# A nanobody against a Pseudomonas galactosyldiacylglycerol synthase

We began with a nanobody of 118 residues: QVQLVESGGGLVQAGGSLRLSCAASGFTSSHTTLAWFRRAPGKEREFVAAIKLISGSTFYTDSVKGRFTISRDHAKNTVSLQMNSLRPEDTAVYYCATWDYYRQEFYWGQGTRVTVSA

Its target was this sequence from a Pseudomonas galactosyldiacylglycerol synthase, possibly a single domain of the protein: MNHSIMGVVPDEDFASFEEALPLSTQELMEIMGWEKLQDCVFDYLLTEEQVSEIEDATGQKMPPHLNLFLTSHE

In silico complex, binder last:
């Protein structure tokens, strides 16, 4: 399972940012509050807290002023 | 606004096949995954399969891998679930669903009944 964060400028429909997340699905379950692994099949708009937890866990820095969402692929 | 309508359920003998369809309308950019769930008598609703509507990437629960295939028909704006090698334990009401990531809510169809007899 491969996880990515995607960023969209508010009021636009196109991603202007995409970056792979070096996190396991299990680590993301903790951050996202998922009860089951299959919850990852949907896309999620990330809260400021969830973005901060991802940055802390990965060392990555996410661009400000974008709507950020989590997506997954096999 | 979002409407999901399942069809294709019925009675089938074990080892048989059925193809379910989900007609979807009213989707926006925040509806990027369509999934099938099922509810067997006396059990909670469980995940079956999902497809990413743009990339076509698919997901399956372990008990249906190799038997069920989810696919999208862009021309008909439908998502289908081909169910082969059916078993009595596949007996359930099957629902299609989508998650709206801006509204943070699920939208569900009314379901289609599948009965697999021994």
């Amino acid at each position: 399972m491969n996880h990515s964060i995607m960023g969209v400028v508010p009021d636009e429909d196109f991603a202007s940012f995409e970056e792979a997340l070096p996190l396991s699905t299990q680590e993301l379950m903790e951050i996202m509050g998922w009860e089951k692994l299959q919850d990852c099949v949907f896309d999620y708009l990330l809260t400021e807290e969830q973005v901060s937890e991802i940055e802390d866990a990965t060392g990555q820095k996410m661009p400000p002023h974008l709507n950020l969402f989590l997506t997954s692929h096999e | 606004q979002v409407q999901l309508v399942e069809s294709g359920g019925g009675l089938v003998q074990a080892g048989g096949s059925l193809r379910l369809s989900c007609a979807a309308s009213g989707f926006t950019s925040s509806h990027t995954t369509l999934a099938w769930f099922r509810r067997a008598p006396g059990k909670e609703r469980e995940f079956v399969a999902a497809i990413k509507l743009i990339s076509g990437s698919t997901f399956y629960t372990d008990s249906v891998k190799g038997r069920f295939t989810i696919s999208r028909d862009h021309a008909k704006n439908t998502v289908s679930l081909q169910m082969n090698s059916l078993r009595p334990e596949d007996t359930a009401v099957y629902y299609c669903a989508t998650w709206d990531y801006y509204r943070q809510e699920f939208y569900w169809g009314q379901g289609t009944r599948v009965t697999v007899s021994a």

Every structure and binding change here was computed, with a structure prediction model judging each variant's interface, and nothing was measured. Residues are numbered sequentially along each chain, without an antibody scheme.

The nanobody sat around the target's F42, surrounding that ring with T33, A35, F37, W99 and F106. Next door, the target's D43 formed a hydrogen bond with binder T32 and a salt bridge with binder K52. The binder's F47, A50 and F59 covered target V41, while Y101 and Y102 in CDR3 lay along the target from D43 to L45.

## CDR2 and the neighboring loops

The first variant, I54->Y in CDR2, was predicted to be harmless, with no real gain either. Neither isoleucine nor the larger tyrosine made steady contact with the target, and the starting design remained the running best.

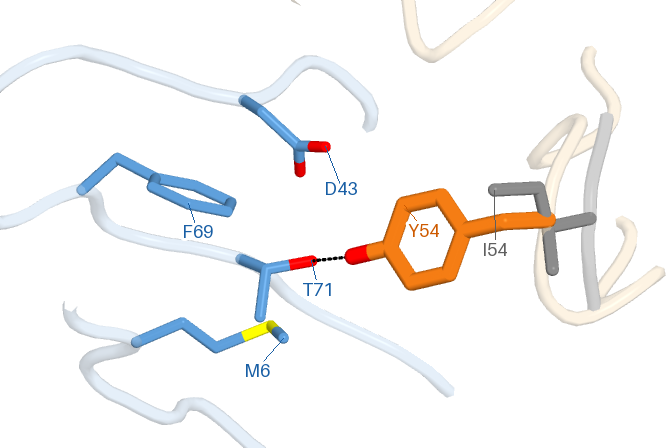
Binder mutation I54->Y, with the old side chain in gray, the new one in orange, and target M6, D43, F69 and T71 in blue. Dashes in these pictures mark polar contacts in a single prediction; the text follows the consensus of the predictions, so the two can differ.

Next came S55->D + Y101->M, which was predicted to be helpful. In CDR2, serine had only grazed target H73, whereas aspartate hydrogen-bonded to it. In CDR3, the flexible methionine kept tyrosine's contacts with target D43 and Y44 and also reached F69, as did binder Y102. Either mutation could have contributed, and both went into the running best.

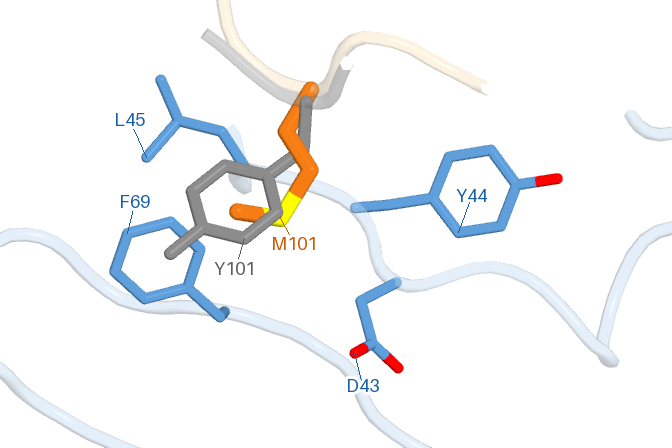
Y101->M beside target D43, Y44, L45 and F69.

T32->R + K52->E + F59->L was predicted to be very harmful. Binder K52 had held a salt bridge to target D43 and hydrogen bonds to the backbone of V41 and S72. Glutamate lost them all, and its negative charge probably suited that acidic neighborhood poorly. Meanwhile, R32 in CDR1 traded the bond to target D43 for contact with M6, and L59 kept target V41 but let go of M1, H73 and E74.

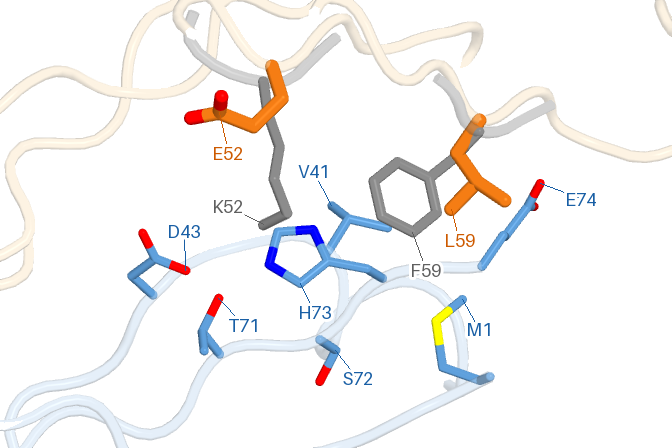
F59->L and K52->E with target M1, V41, D43 and T71 through E74.

## CDR3 and the contacts around target F42 to L45

The combination A35->W + W99->M + Y102->L was also predicted to be very harmful. Binder A35 and W99 had flanked target F42, and Y102 had rested on target L45 and F69. The model could not place this variant with confidence, so crowding by the bulky new tryptophan was only a guess at the cause.

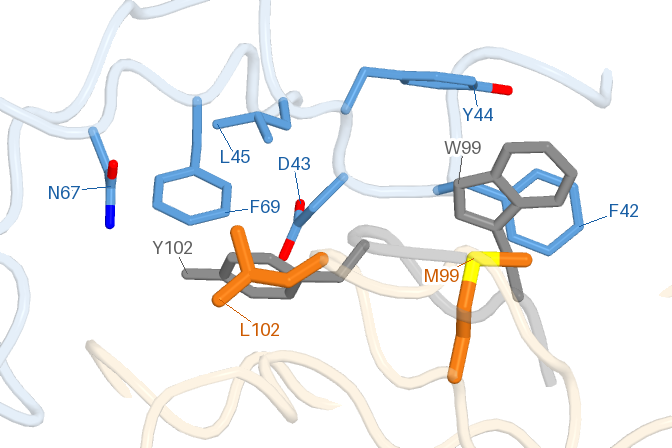
Y102->L and W99->M near target F42, Y44, L45 and F69.

A single mutation in CDR3, Q104->L, was predicted to be helpful. Glutamine had scarcely reached target L45, but leucine settled against Y44, plausibly because an aromatic ring offers a good surface for a nonpolar side chain. Elsewhere, binder S29 gained a hydrogen bond to target D13, while binder T33 and A50 lost contacts with target V41. L104 joined the running best.

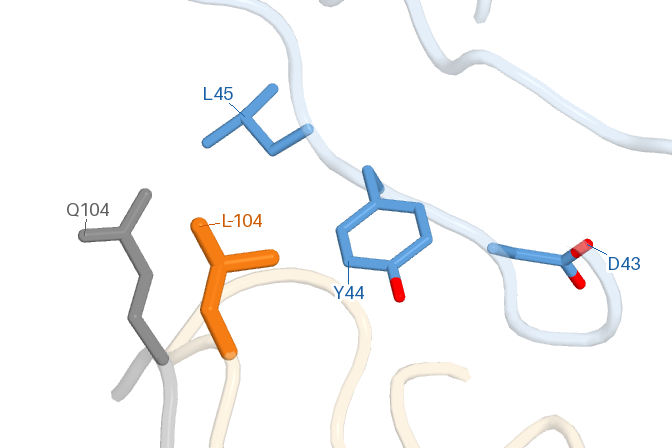
Q104->L beside target D43, Y44 and L45.

S57->H + L104->N was predicted to be harmful. The histidine in CDR2 actually gained contacts, lying against target H73 and E74 and bonding to the E74 backbone. The polar asparagine, however, left target Y44, and that loss may have outweighed the gain.

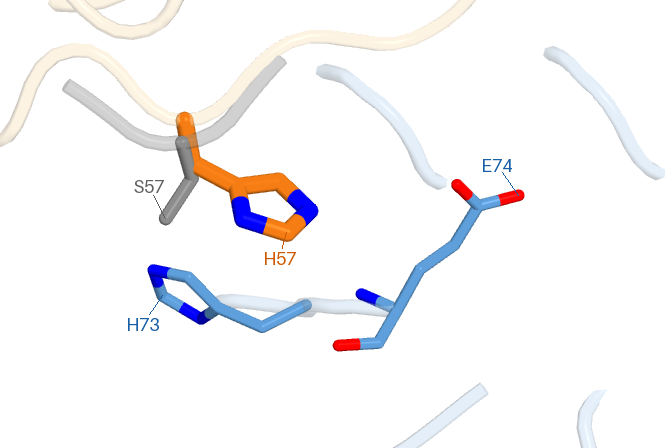
S57->H next to target H73 and E74.

With K52->N + W99->M, we had a variant predicted to be very harmful. Asparagine still hydrogen-bonded to target D43, but lacked lysine's charge and its reach to T71, S72 and H73. Methionine still touched target F42 and Y44, but lost tryptophan's bond to the D43 backbone. Simply staying in contact was apparently not enough at one or both positions.

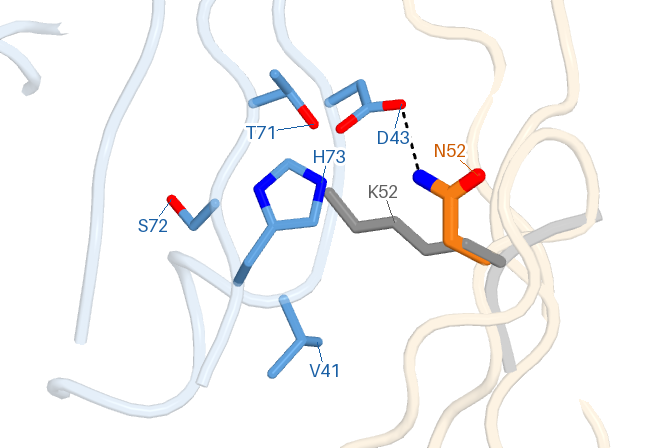
K52->N among target V41, D43, T71, S72 and H73.

The CDR3 pair M101->V + L104->V was predicted to be harmful. V101 still met target D43 and F69, but lost the backbone hydrogen bond that M101 made with target L45 in the running best. V104 had no steady hold on target Y44. Valine is hydrophobic too, so its shorter, branched shape was a likely problem.

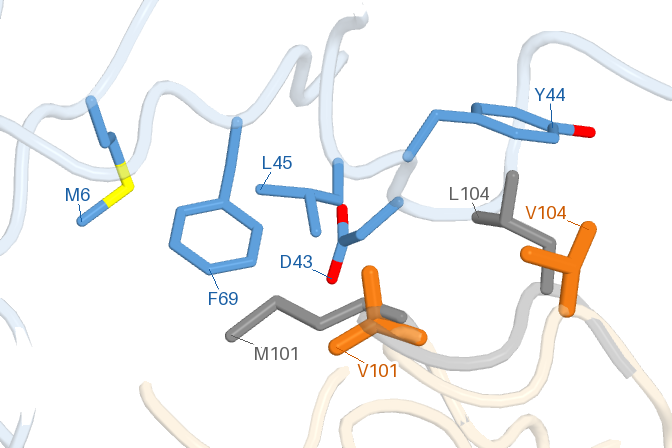
M101->V and L104->V with target D43, Y44, L45 and F69.

D55->T + L104->D was likewise predicted to be harmful. Threonine dropped the hydrogen bond to target H73, and aspartate dropped the packing against target Y44. A charged carboxylate seemed a poor substitute for leucine beside that ring, though this variant could not separate the two losses.

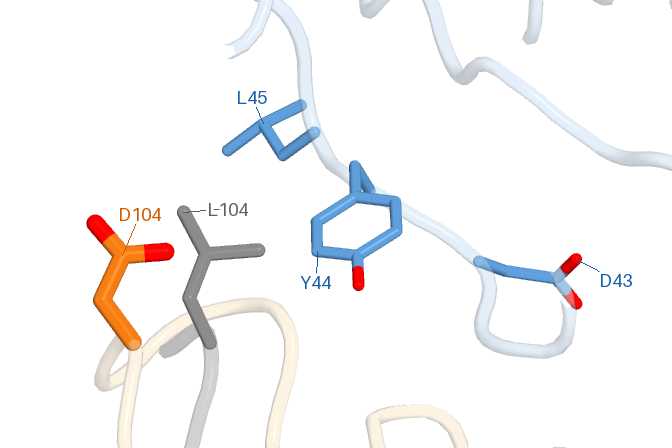
L104->D near target D43, Y44 and L45.

## CDR1, CDR3 and the surface near target D43 and F69

On its own, T32->R was predicted to be harmless. Arginine replaced threonine's hydrogen bond to target D43 with a salt bridge and also touched M6, yet this brought no clear advantage and was not kept. It did suggest that the earlier trouble with T32->R + K52->E + F59->L lay mainly in CDR2.

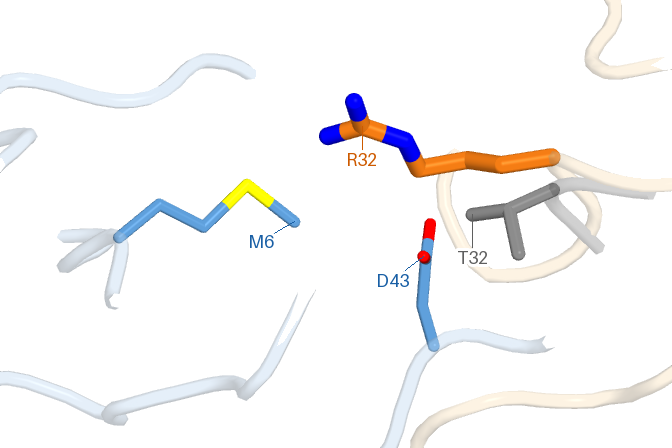
T32->R with target M6 and D43.

S57->G + M101->H + Y102->T was predicted to be very harmful. Glycine, like serine, only brushed target H73, and histidine kept methionine's contacts. The clearest local loss was at binder position 102, where the small threonine no longer reached target F69. That hinted at a role for the aromatic ring, without isolating it.

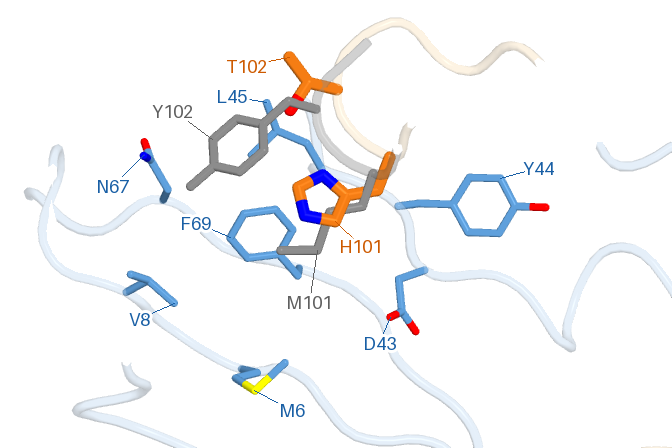
M101->H and Y102->T beside target D43, L45 and F69.

Then came H31->Q + T32->R + M101->Y, predicted to be very harmful as well. Binder position 31 had no steady contact before or after, R32 formed its salt bridge with target D43, and Y101 kept methionine's contacts while adding target Y44. Binder Y102 shifted from target F69 to L45, but the contacts did not readily explain so large a drop.

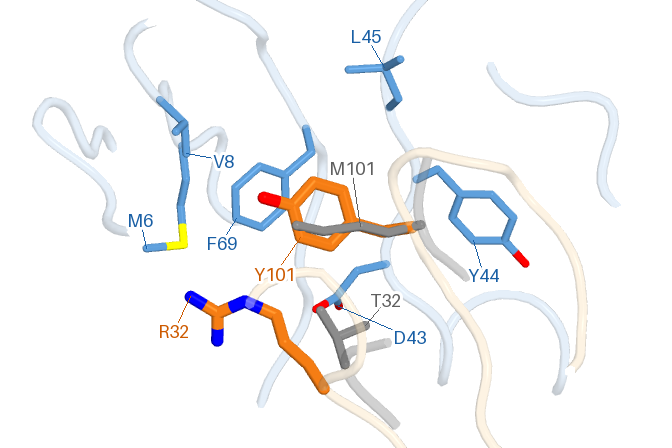
M101->Y and T32->R with target D43, Y44, L45 and F69.

T33->V + Y102->N + F106->V was predicted to be strongly harmful. In CDR1, valine touched target F42 just as threonine had. In CDR3, however, N102 lost target F69 and V106 lost target F42. Removing two aromatic side chains from their aromatic partners was the likeliest explanation.

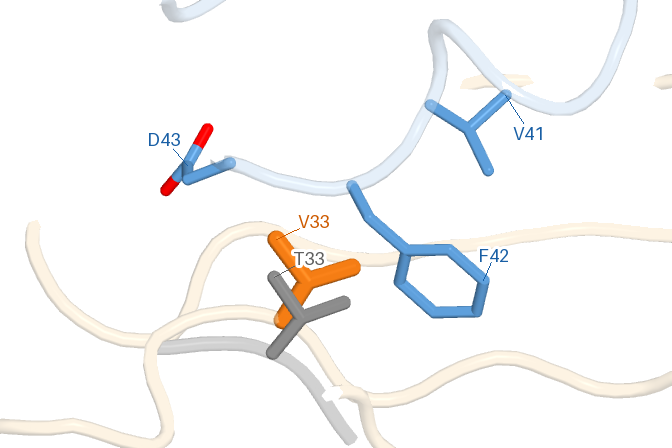
T33->V beside target V41, F42 and D43.

The pair T33->G + L104->V was predicted to be very harmful. Glycine removed a side chain that had touched target F42, and valine shortened the one on target Y44. No reliable arrangement of the complex emerged, so we had no new contacts to interpret.

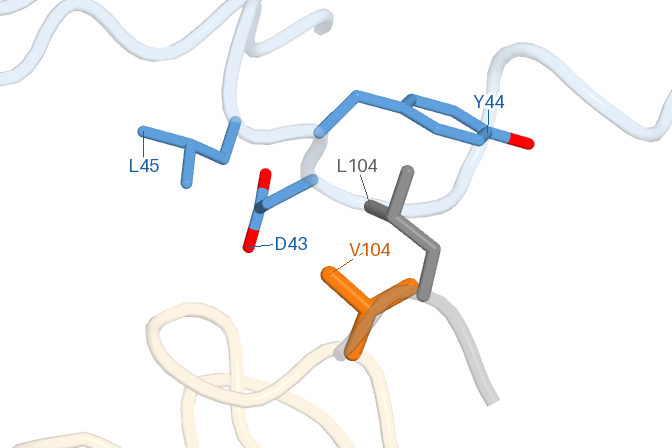
L104->V near target D43, Y44 and L45.

## The CDR2 edge and the aromatic core

The reversion D55->S was predicted to be harmless. The hydrogen bond to target H73 disappeared, while binder K52 regained one to the backbone of target V41. D55 stayed in the running best, but it looked dispensable, which pointed to M101 as the likelier source of their earlier joint gain.

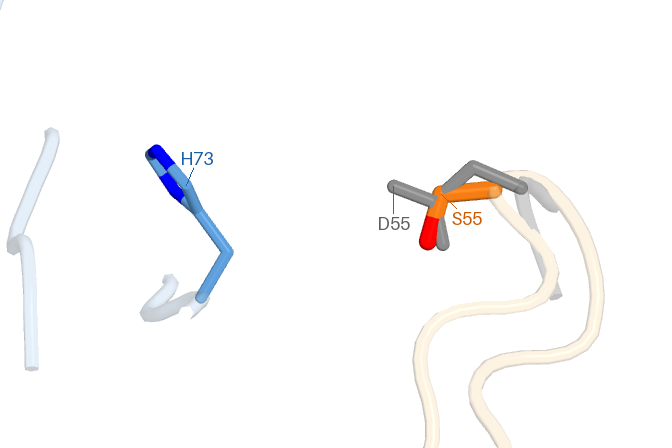
D55->S next to target H73.

In the core, W99->Y + F106->L was predicted to be harmful. Both smaller side chains still touched target F42, and Y99 also kept target Y44, but the bond to the D43 backbone was gone. The larger originals probably fitted this surface more closely.

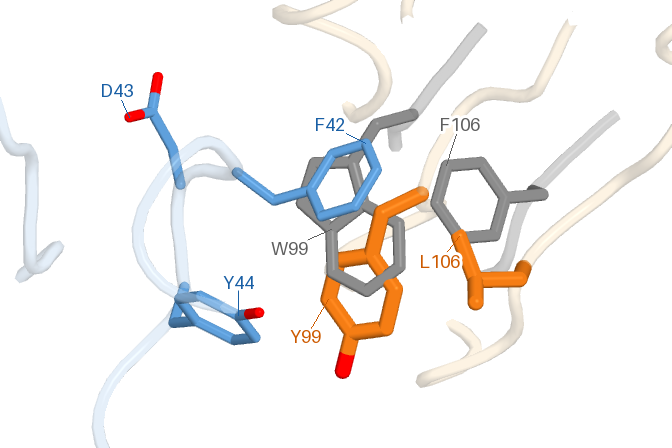
W99->Y and F106->L around target F42, D43 and Y44.

T32->S + L34->M + I54->Y was predicted to be helpful. Serine kept the hydrogen bond to target D43 and now packed against it too, while M34 in CDR1, like leucine before it, made no steady target contact. Y54 lay against target D43 and hydrogen-bonded to T71. Recall that this same tyrosine had changed little in the starting design, so its contacts apparently depended on the surrounding mutations. All three entered the running best, with the credit undivided.

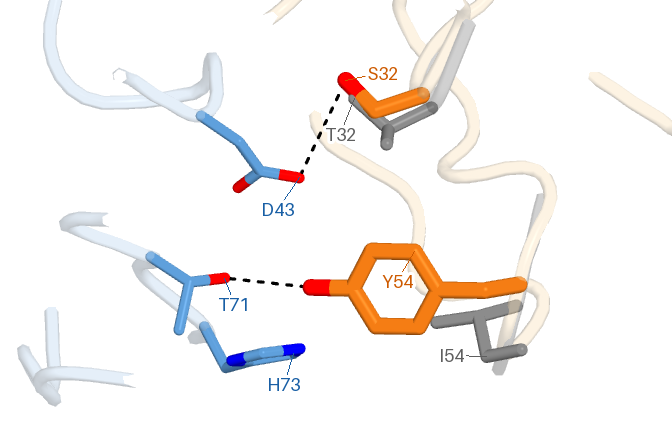
I54->Y and T32->S with target D43, T71 and H73.

Y54->I + D55->S + M101->Y, which restored three starting residues, was predicted to be very harmful. I54 lost target D43 and T71, and S55 lost target H73, while Y101 kept methionine's contacts. Since D55->S alone had been tolerated, positions 54 and 101 were the stronger suspects.

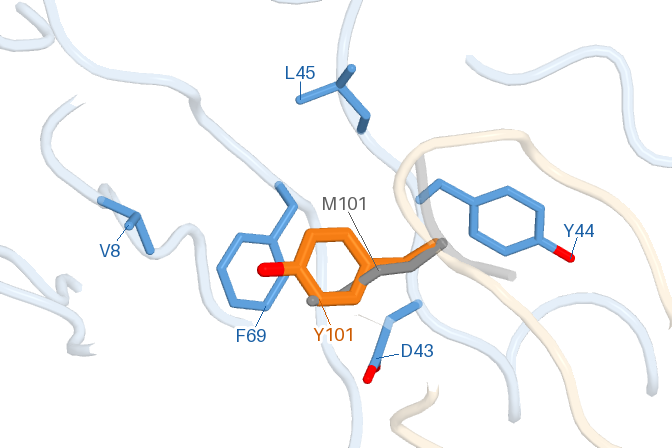
M101->Y beside target D43, Y44, L45 and F69.

## The whole interface

The best design overall carried T32->S + L34->M + I54->Y + S55->D + Y101->M + Q104->L. It was predicted to bind far better than the start, with a confidently modelled interface.

Here is its sequence: QVQLVESGGGLVQAGGSLRLSCAASGFTSSHSTMAWFRRAPGKEREFVAAIKLYDGSTFYTDSVKGRFTISRDHAKNTVSLQMNSLRPEDTAVYYCATWDMYRLEFYWGQGTRVTVSA

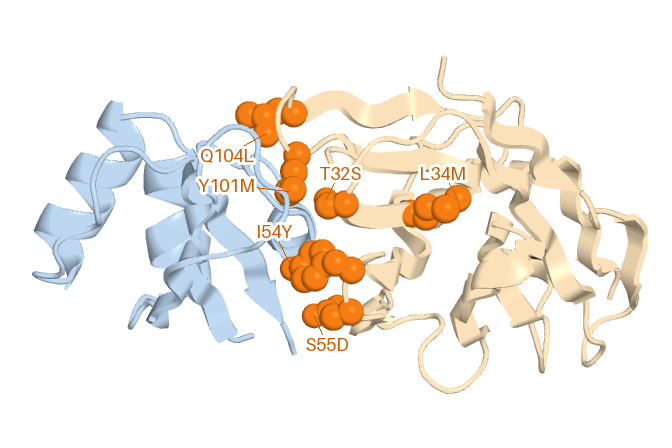
The final complex, with the target in pale blue, the binder in pale orange and the side chains that differ from the start as orange spheres.

So what does this target want? The predictions favored large aromatic side chains around its F42, with the binder's W99 and F106 joined by framework F37 and F47. Around target D43, they favored a positive lysine at binder position 52 and a hydrogen-bond donor at 32. Tyrosine at 54 belonged to the best combination, although it brought no gain alone.

Along CDR3, the clearest single gain came from leucine at 104 against target Y44. Methionine at 101 and tyrosine at 102, both facing target F69, were also favored, on evidence from combined mutations.

The predictions went against variants that removed the positive charge at binder position 52, shrank the aromatics at 99, 102 or 106, or put a shorter or polar side chain at 104. Extra polar contacts, whether near target H73 or from an arginine at binder position 32, were no guarantee of better predicted binding.